# Editing a helical minibinder against a Kiloniella antitoxin domain

A binder at this site has to cover aromatic rings and methionines while accommodating the charged side chains and exposed loop backbone around them. Burying nonpolar surface is generally favorable, but a polar group taken out of water needs a new partner. The target posing this problem is an antitoxin Xre/MbcA/ParS-like toxin-binding domain-containing protein from Kiloniella.

Target sequence, possibly one domain of the protein: MYATEYALLGGNAKAMSTTENALNVIRQGLPVDMIDHAGDVLRVAKGDLVPLIGANLRSIQRKKGGEGGGNLTPQQSEHTLAIMGVLTSATDYFNDREAALEWMKTPQIALGNKSAFSYLDTMAGISFVNDIINRMKYGMTA

Starting minibinder, 72 residues: DEESDEESEEYIRELRELFEEIAREKEKLWEELYDLYENGDNDEDEIRRIQRKIKFKEAQLPQILIELELFQ

All structures and outcomes here are computed by a structure prediction model rather than measured, so real binding may differ.

The binder meets the target with its second helix. At one end, binder Arg52 forms salt bridges with target Asp96 and Glu102. In the middle, binder Lys55, Phe56 and Ala59 cover a patch around target Tyr93 and Phe94. Further along, binder Gln63 hydrogen-bonds to the target's Gln108–Ala110 loop, and binder Pro62, Leu65, Ile66 and Glu69 face target Arg135, Met136 and Met140. Each round edits the working design, meaning the best binder so far.

## Round 1: Arg52Lys, Lys55Met and Glu58Phe

Together, Arg52Lys, Lys55Met and Glu58Phe come out far behind the starting design in the prediction. Before the edits, binder Arg52 pairs with target acids, Lys55 lies against target Tyr93 and Phe94, and Glu58 grazes that same tyrosine. The variant cannot be placed reliably, so its contacts are unknown and no single edit can be blamed.

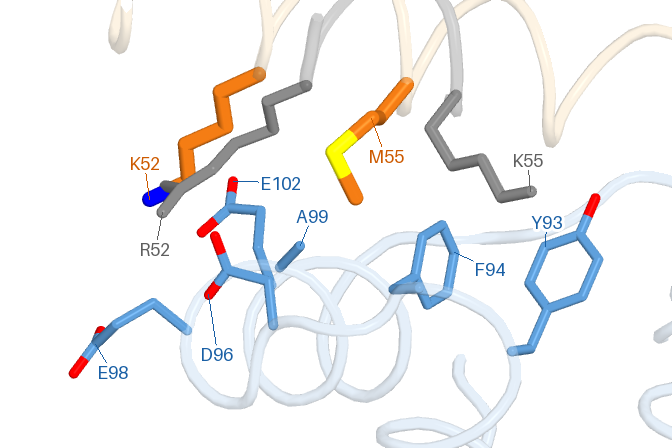
Arg52Lys and Lys55Met, with old side chains in gray, new ones in orange, and target residues including Tyr93, Phe94, Asp96 and Glu102 in blue. Only one of the repeated predictions is pictured each time, with dashes for its possible hydrogen bonds; the discussion ignores those that don't recur across predictions.

## Round 2: Leu65Tyr

Leu65Tyr falls behind in the prediction. The leucine rests against target Met140, whereas the tyrosine finds no lasting partner. A branched aliphatic group probably fits beside this methionine better than a longer, rigid ring with a polar tip. The starting design stays.

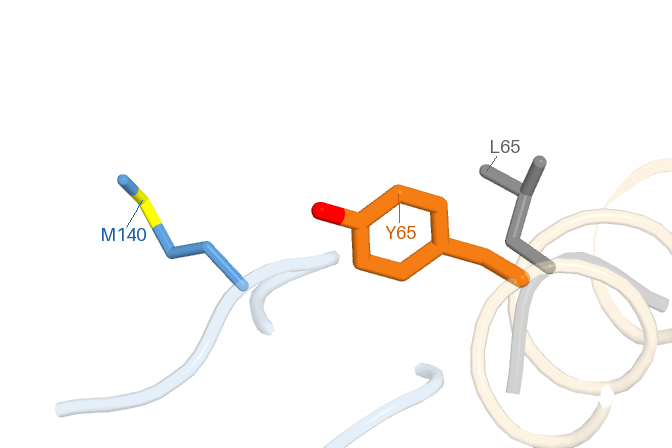
Leu65Tyr beside target Met140.

## Round 3: Pro62Asp

With Pro62Asp, the binder comes out far ahead in the prediction. Proline touches target Met136 and Met140. Aspartate keeps the Met136 contact and adds a hydrogen bond to target Tyr93. Nearby, binder Ile66 gains target Ile132, and binder Glu67 gains target Ala110.

Two effects may contribute. A carboxylate is a good acceptor for a tyrosine hydroxyl, and replacing proline restores a backbone NH, which may let the helix sit more comfortably. This variant becomes the working design.

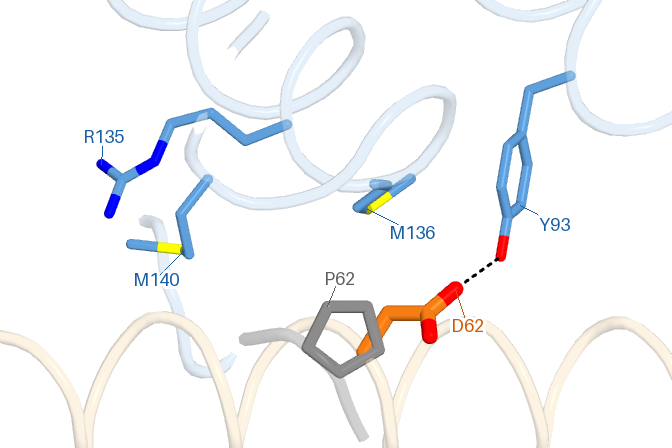
Pro62Asp with target Tyr93, Arg135, Met136 and Met140.

## Round 4: Glu69Pro

Glu69Pro leaves the binder behind the new working design in the prediction and is dropped. Binder Glu69, which now leans on target Met140, gives way to a proline with no stable contact. Binder Lys55 trades its contact with target Tyr93 for a hydrogen bond to the Phe94 backbone, and binder Ile66 and Glu67 lose their newly gained contacts. Changes this widespread suggest that proline disturbs the helix.

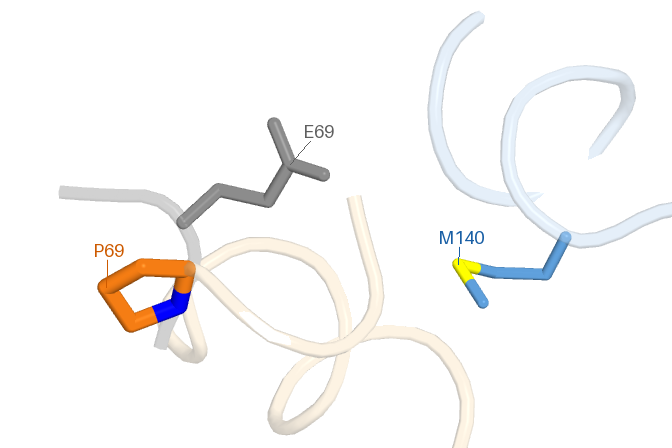
Glu69Pro beside target Met140.

## Round 5: Arg52Thr, Glu58Met and Ala59Val

The prediction puts Arg52Thr, Glu58Met and Ala59Val far behind as a set. In the working design, binder Arg52 forms a salt bridge with target Asp96, Glu58 skims target Tyr93, and Ala59 sits against target Tyr93 and Phe94. Threonine cannot supply the charge, and valine may crowd the rings, but without a trustworthy model of the complex both explanations are guesses. None of the edits is kept.

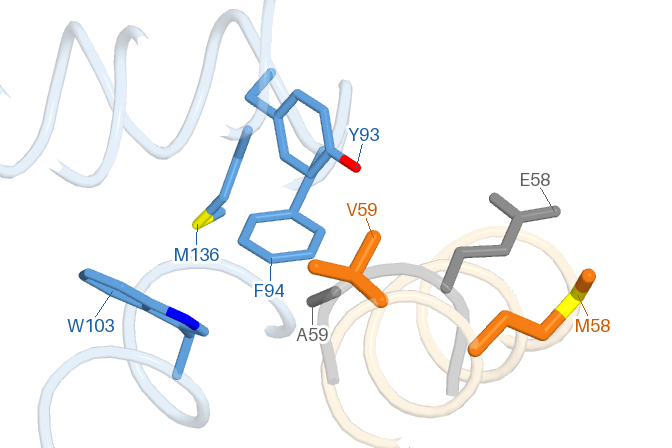
Ala59Val and Glu58Met with target Tyr93, Phe94, Trp103 and Met136.

## Round 6: Gln63His, Ile66Phe and Glu69Val

Combining Gln63His, Ile66Phe and Glu69Val sends the design far behind in the prediction. Binder Gln63 hydrogen-bonds to target Gln108 and the backbone of Ile109 and Ala110, while binder Ile66 meets target Ile132 and Arg135, and binder Glu69 meets target Met140. Rigid rings at 63 and 66 may fit this surface poorly, though the variant's placement is too uncertain to tell. The set is discarded.

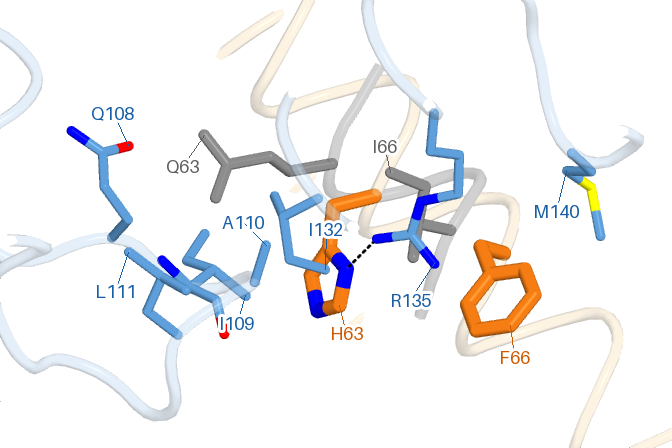
Gln63His and Ile66Phe with the target's Gln108–Leu111 loop, Ile132, Arg135 and Met140.

## Round 7: Glu67Gln

Glu67Gln comes out about level in the prediction. Either side chain lies against target Ala110, which suggests that this contact does not need a negative charge. Binder Lys55 gains a hydrogen bond to the backbone of target Tyr93 without evident benefit, and the working design is unchanged.

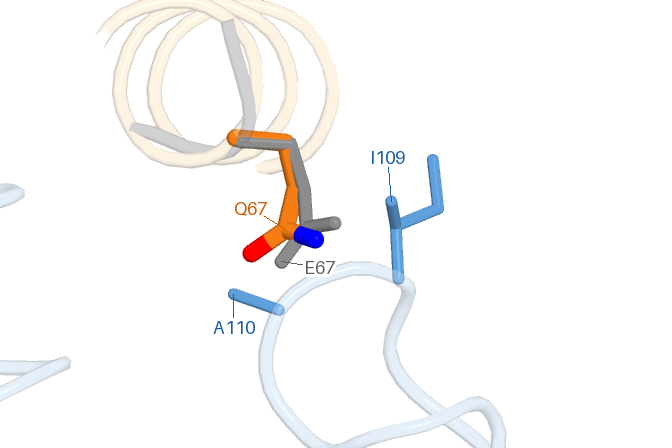
Glu67Gln beside target Ile109 and Ala110.

## Round 8: Glu69Ala

Glu69Ala roughly ties with the working design in the prediction and is not adopted. Alanine gives up the contact with target Met140, while binder Ile66 picks up target Met136. Since alanine and proline both lose Met140, the setback in round 4 more likely reflects proline's effect on the backbone than the missing glutamate.

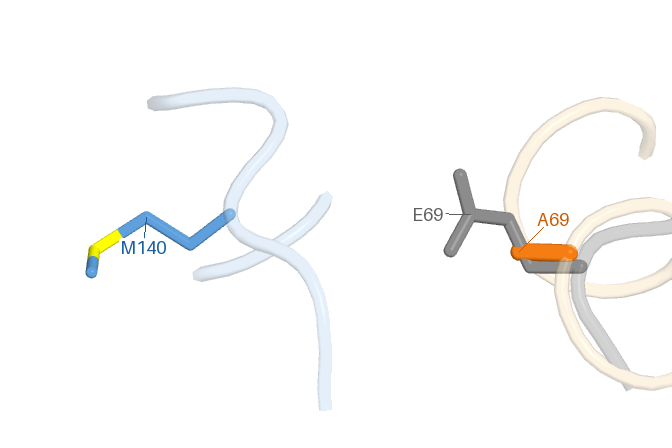
Glu69Ala beside target Met140.

## Round 9: Arg52Tyr, Asp62Val and Ile66Val

A variant carrying Arg52Tyr, Asp62Val and Ile66Val lands far behind in the prediction. The edits remove the charge that pairs with target Asp96 and the side-chain acceptor for target Tyr93, and they shorten the group that reaches target Ile132. Losing those polar links is a plausible cause, but no dependable arrangement emerges to confirm it. The working design stands.

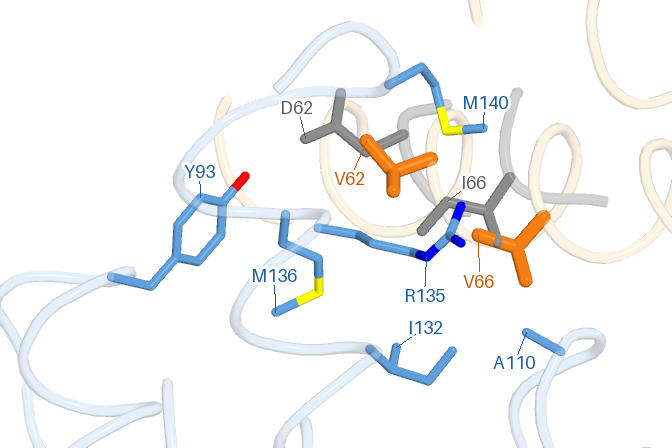
Ile66Val and Asp62Val with target residues including Tyr93, Ile132, Arg135 and Met136.

## Round 10: Glu67Phe

Glu67Phe comes out behind in the prediction and is set aside. The ring keeps glutamate's contact with target Ala110 and adds target Ile109, while binder Lys55 loses its contact with target Tyr93. These changes do not clearly explain the result, but they show that an added nonpolar contact need not improve a design.

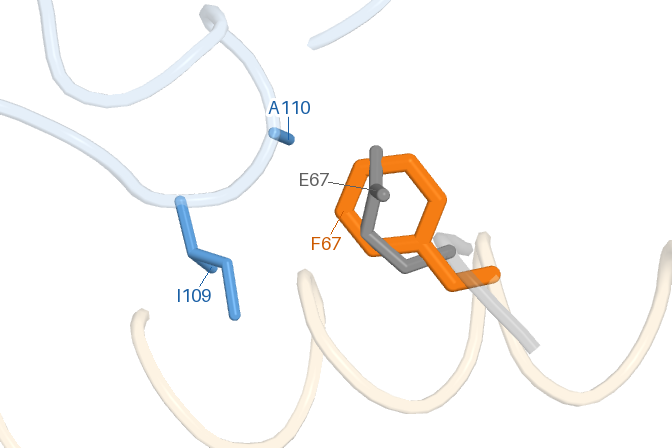
Glu67Phe beside target Ile109 and Ala110.

## Round 11: Gln63Asn

Gln63Asn makes little difference in the prediction. The shorter amide keeps the hydrogen bond to the backbone of target Ala110 but loses those to Gln108 and Ile109, and binder Ile64 and Glu67 lose touch with that loop. In possible compensation, binder Ile66 reaches target Ala110 and binder Lys55 bonds to the backbone of target Tyr93. The full glutamine network appears dispensable, although Gln63 stays in the working design.

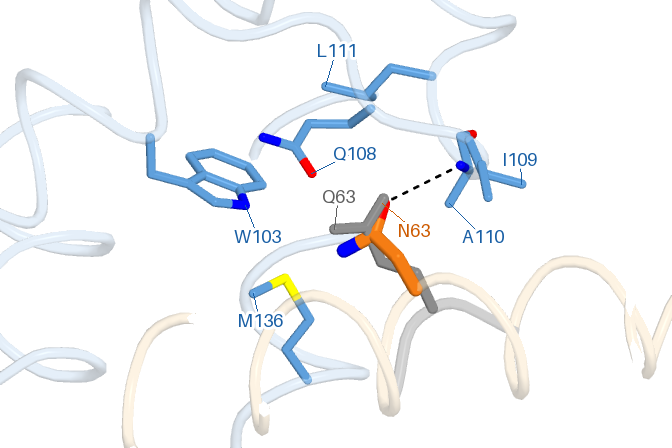
Gln63Asn with the target's Gln108–Leu111 loop, Trp103 and Met136.

## Round 12: Lys55Gly, Glu58Gln and Glu67Leu

Lys55Gly, Glu58Gln and Glu67Leu together move the design ahead in the prediction. Binder Leu67 covers target Ile109 as well as Ala110, binder Gln63 also settles against Ile109, and binder Ile66 adds target Met136. Meanwhile, Gly55 only brushes target Phe94, where lysine lay against both it and Tyr93, and position 58 remains marginal. Binder Phe56 loses target Trp103, and binder Ile64 loses target Ile109.

Leucine may suit the loop's aliphatic side chains better than phenylalanine does. However, both touch the same residues, and the gain could also come from positions 55 or 58. All three edits enter the working design.

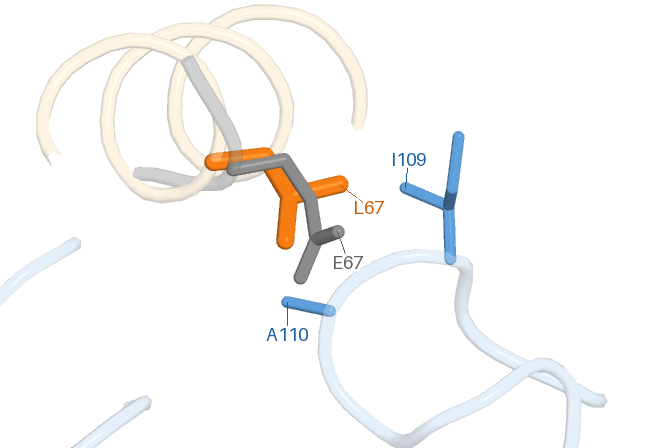
Glu67Leu beside target Ile109 and Ala110.

## Round 13: Ile64Val

After Ile64Val, the prediction is about even with the new working design. Neither side chain holds a persistent contact with the target, so trimming a carbon here probably leaves the interface alone. Isoleucine is retained.

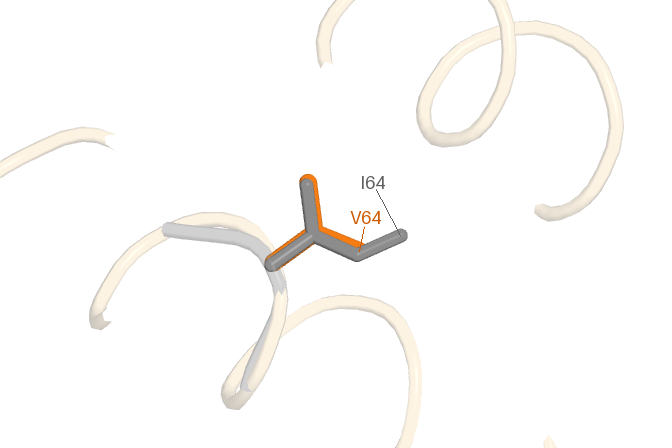
Ile64Val, with no target residue near enough to draw.

## Round 14: Glu2Pro, Glu3Asn and Arg49Glu

Glu2Pro, Glu3Asn and Arg49Glu come out neither ahead nor behind in the prediction and are not carried forward. Positions 2 and 3 open the binder's first helix, position 49 lies in the second, and none engages the target steadily before or after. Proline is generally easier to accommodate at the start of a helix, which may help explain the contrast with position 69.

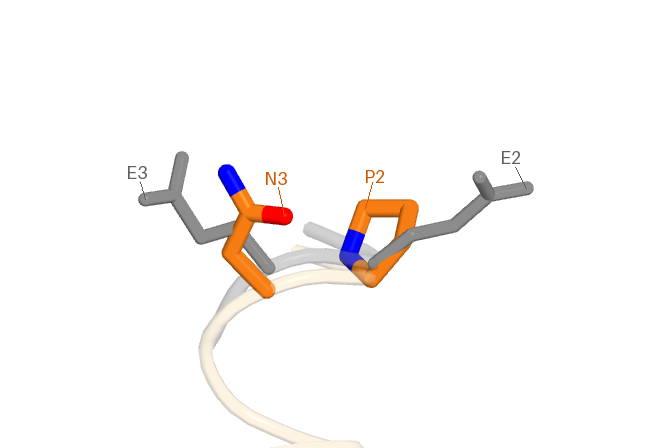
Glu2Pro and Glu3Asn, with no target residue near enough to draw.

## Round 15: Arg52Tyr, Gly55Gln and Leu67Val

With Arg52Tyr, Gly55Gln and Leu67Val, the design drops behind in the prediction. Binder Tyr52 lies along target Glu98, Ala99 and Glu102 but cannot replace arginine's salt bridge to Asp96. Binder Gln55 contacts target Phe94 and bonds to its backbone, and Val67 keeps leucine's partners. Binder Phe56 and Ile64 regain target Trp103 and Ile109, respectively, while the backbone of binder Ala59 loses a hydrogen bond to target Tyr93. The lost polar links may outweigh the added contacts, though no edit is tested alone. The working design stays as it is.

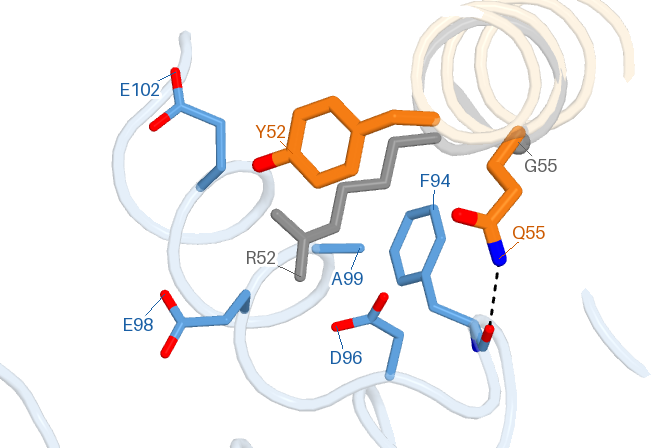
Arg52Tyr and Gly55Gln with target Phe94, Asp96, Glu98, Ala99 and Glu102.

## Round 16: Phe56Ser, Gln63Arg and Glu69Asp

Phe56Ser, Gln63Arg and Glu69Asp come out far behind in the prediction. Serine removes the ring that covers target Phe94, Ala99 and Glu102, arginine puts a long cation where an amide bonds to the target loop, and aspartate shortens the side chain beside target Met140. The first two seem likelier causes, since position 69 tolerates alanine, but the model finds no convincing placement for this variant.

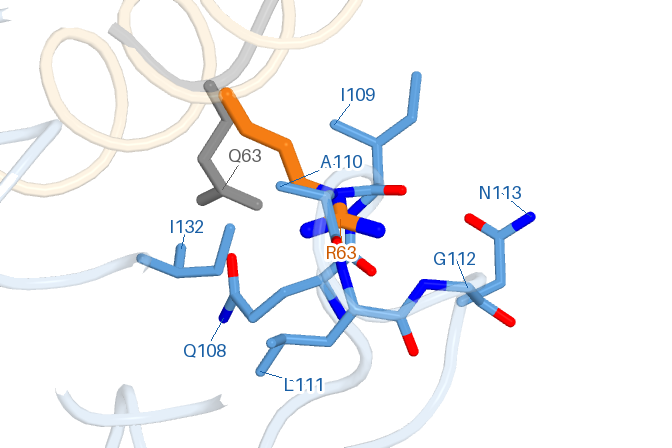
Gln63Arg, with the variant laid onto the working design's pose, near target Gln108–Asn113 and Ile132.

## The resulting design

The best design overall comes from round 12 and carries Lys55Gly, Glu58Gln, Pro62Asp and Glu67Leu. It comes out far ahead of the start in the prediction, with a confidently modelled interface.

Final sequence: DEESDEESEEYIRELRELFEEIAREKEKLWEELYDLYENGDNDEDEIRRIQRKIGFKQAQLDQILILLELFQ

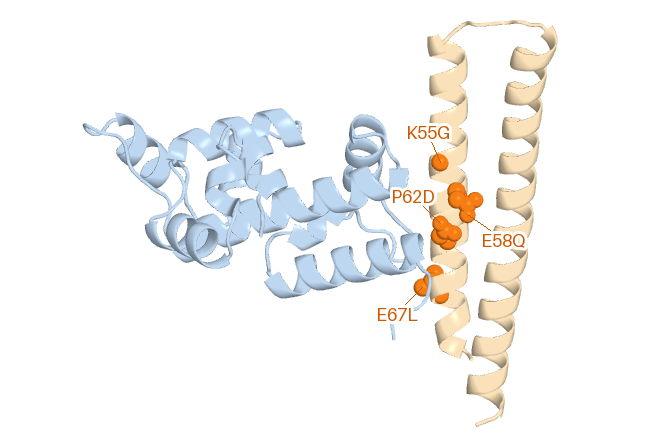
The final complex, with the target in pale blue, the binder in pale orange, and side chains that differ from the start as orange spheres.

## What this target wants from a binder

The predictions favor a helical face that combines nonpolar cover with well-placed polar groups. The clearest preference is for aspartate over proline at binder position 62, where it hydrogen-bonds to target Tyr93. An amide at 63, either glutamine or asparagine, suits the backbone of the target loop. Arginine at 52 pairs with target Asp96, and every variant replacing it falls behind, though always alongside other edits.

The favored nonpolar surface has binder Phe56 against target Phe94, a small Ala59 against target Tyr93 and Phe94, Ile66 against target Ile132 and Met136, and Leu67 against target Ile109 and Ala110. Support for these choices comes from modelled contacts and combined edits, so their individual worth is less certain. Binder positions 2, 3, 49 and 64 tolerate the changes tried, position 69 accepts alanine, and the best design does without a side chain at 55.

The predictions argue against proline at 62 or 69, tyrosine at 65 and phenylalanine at 67. They also disfavor combined edits that strip away the binder's polar partners for target Asp96, Tyr93 or the Gln108–Ala110 loop.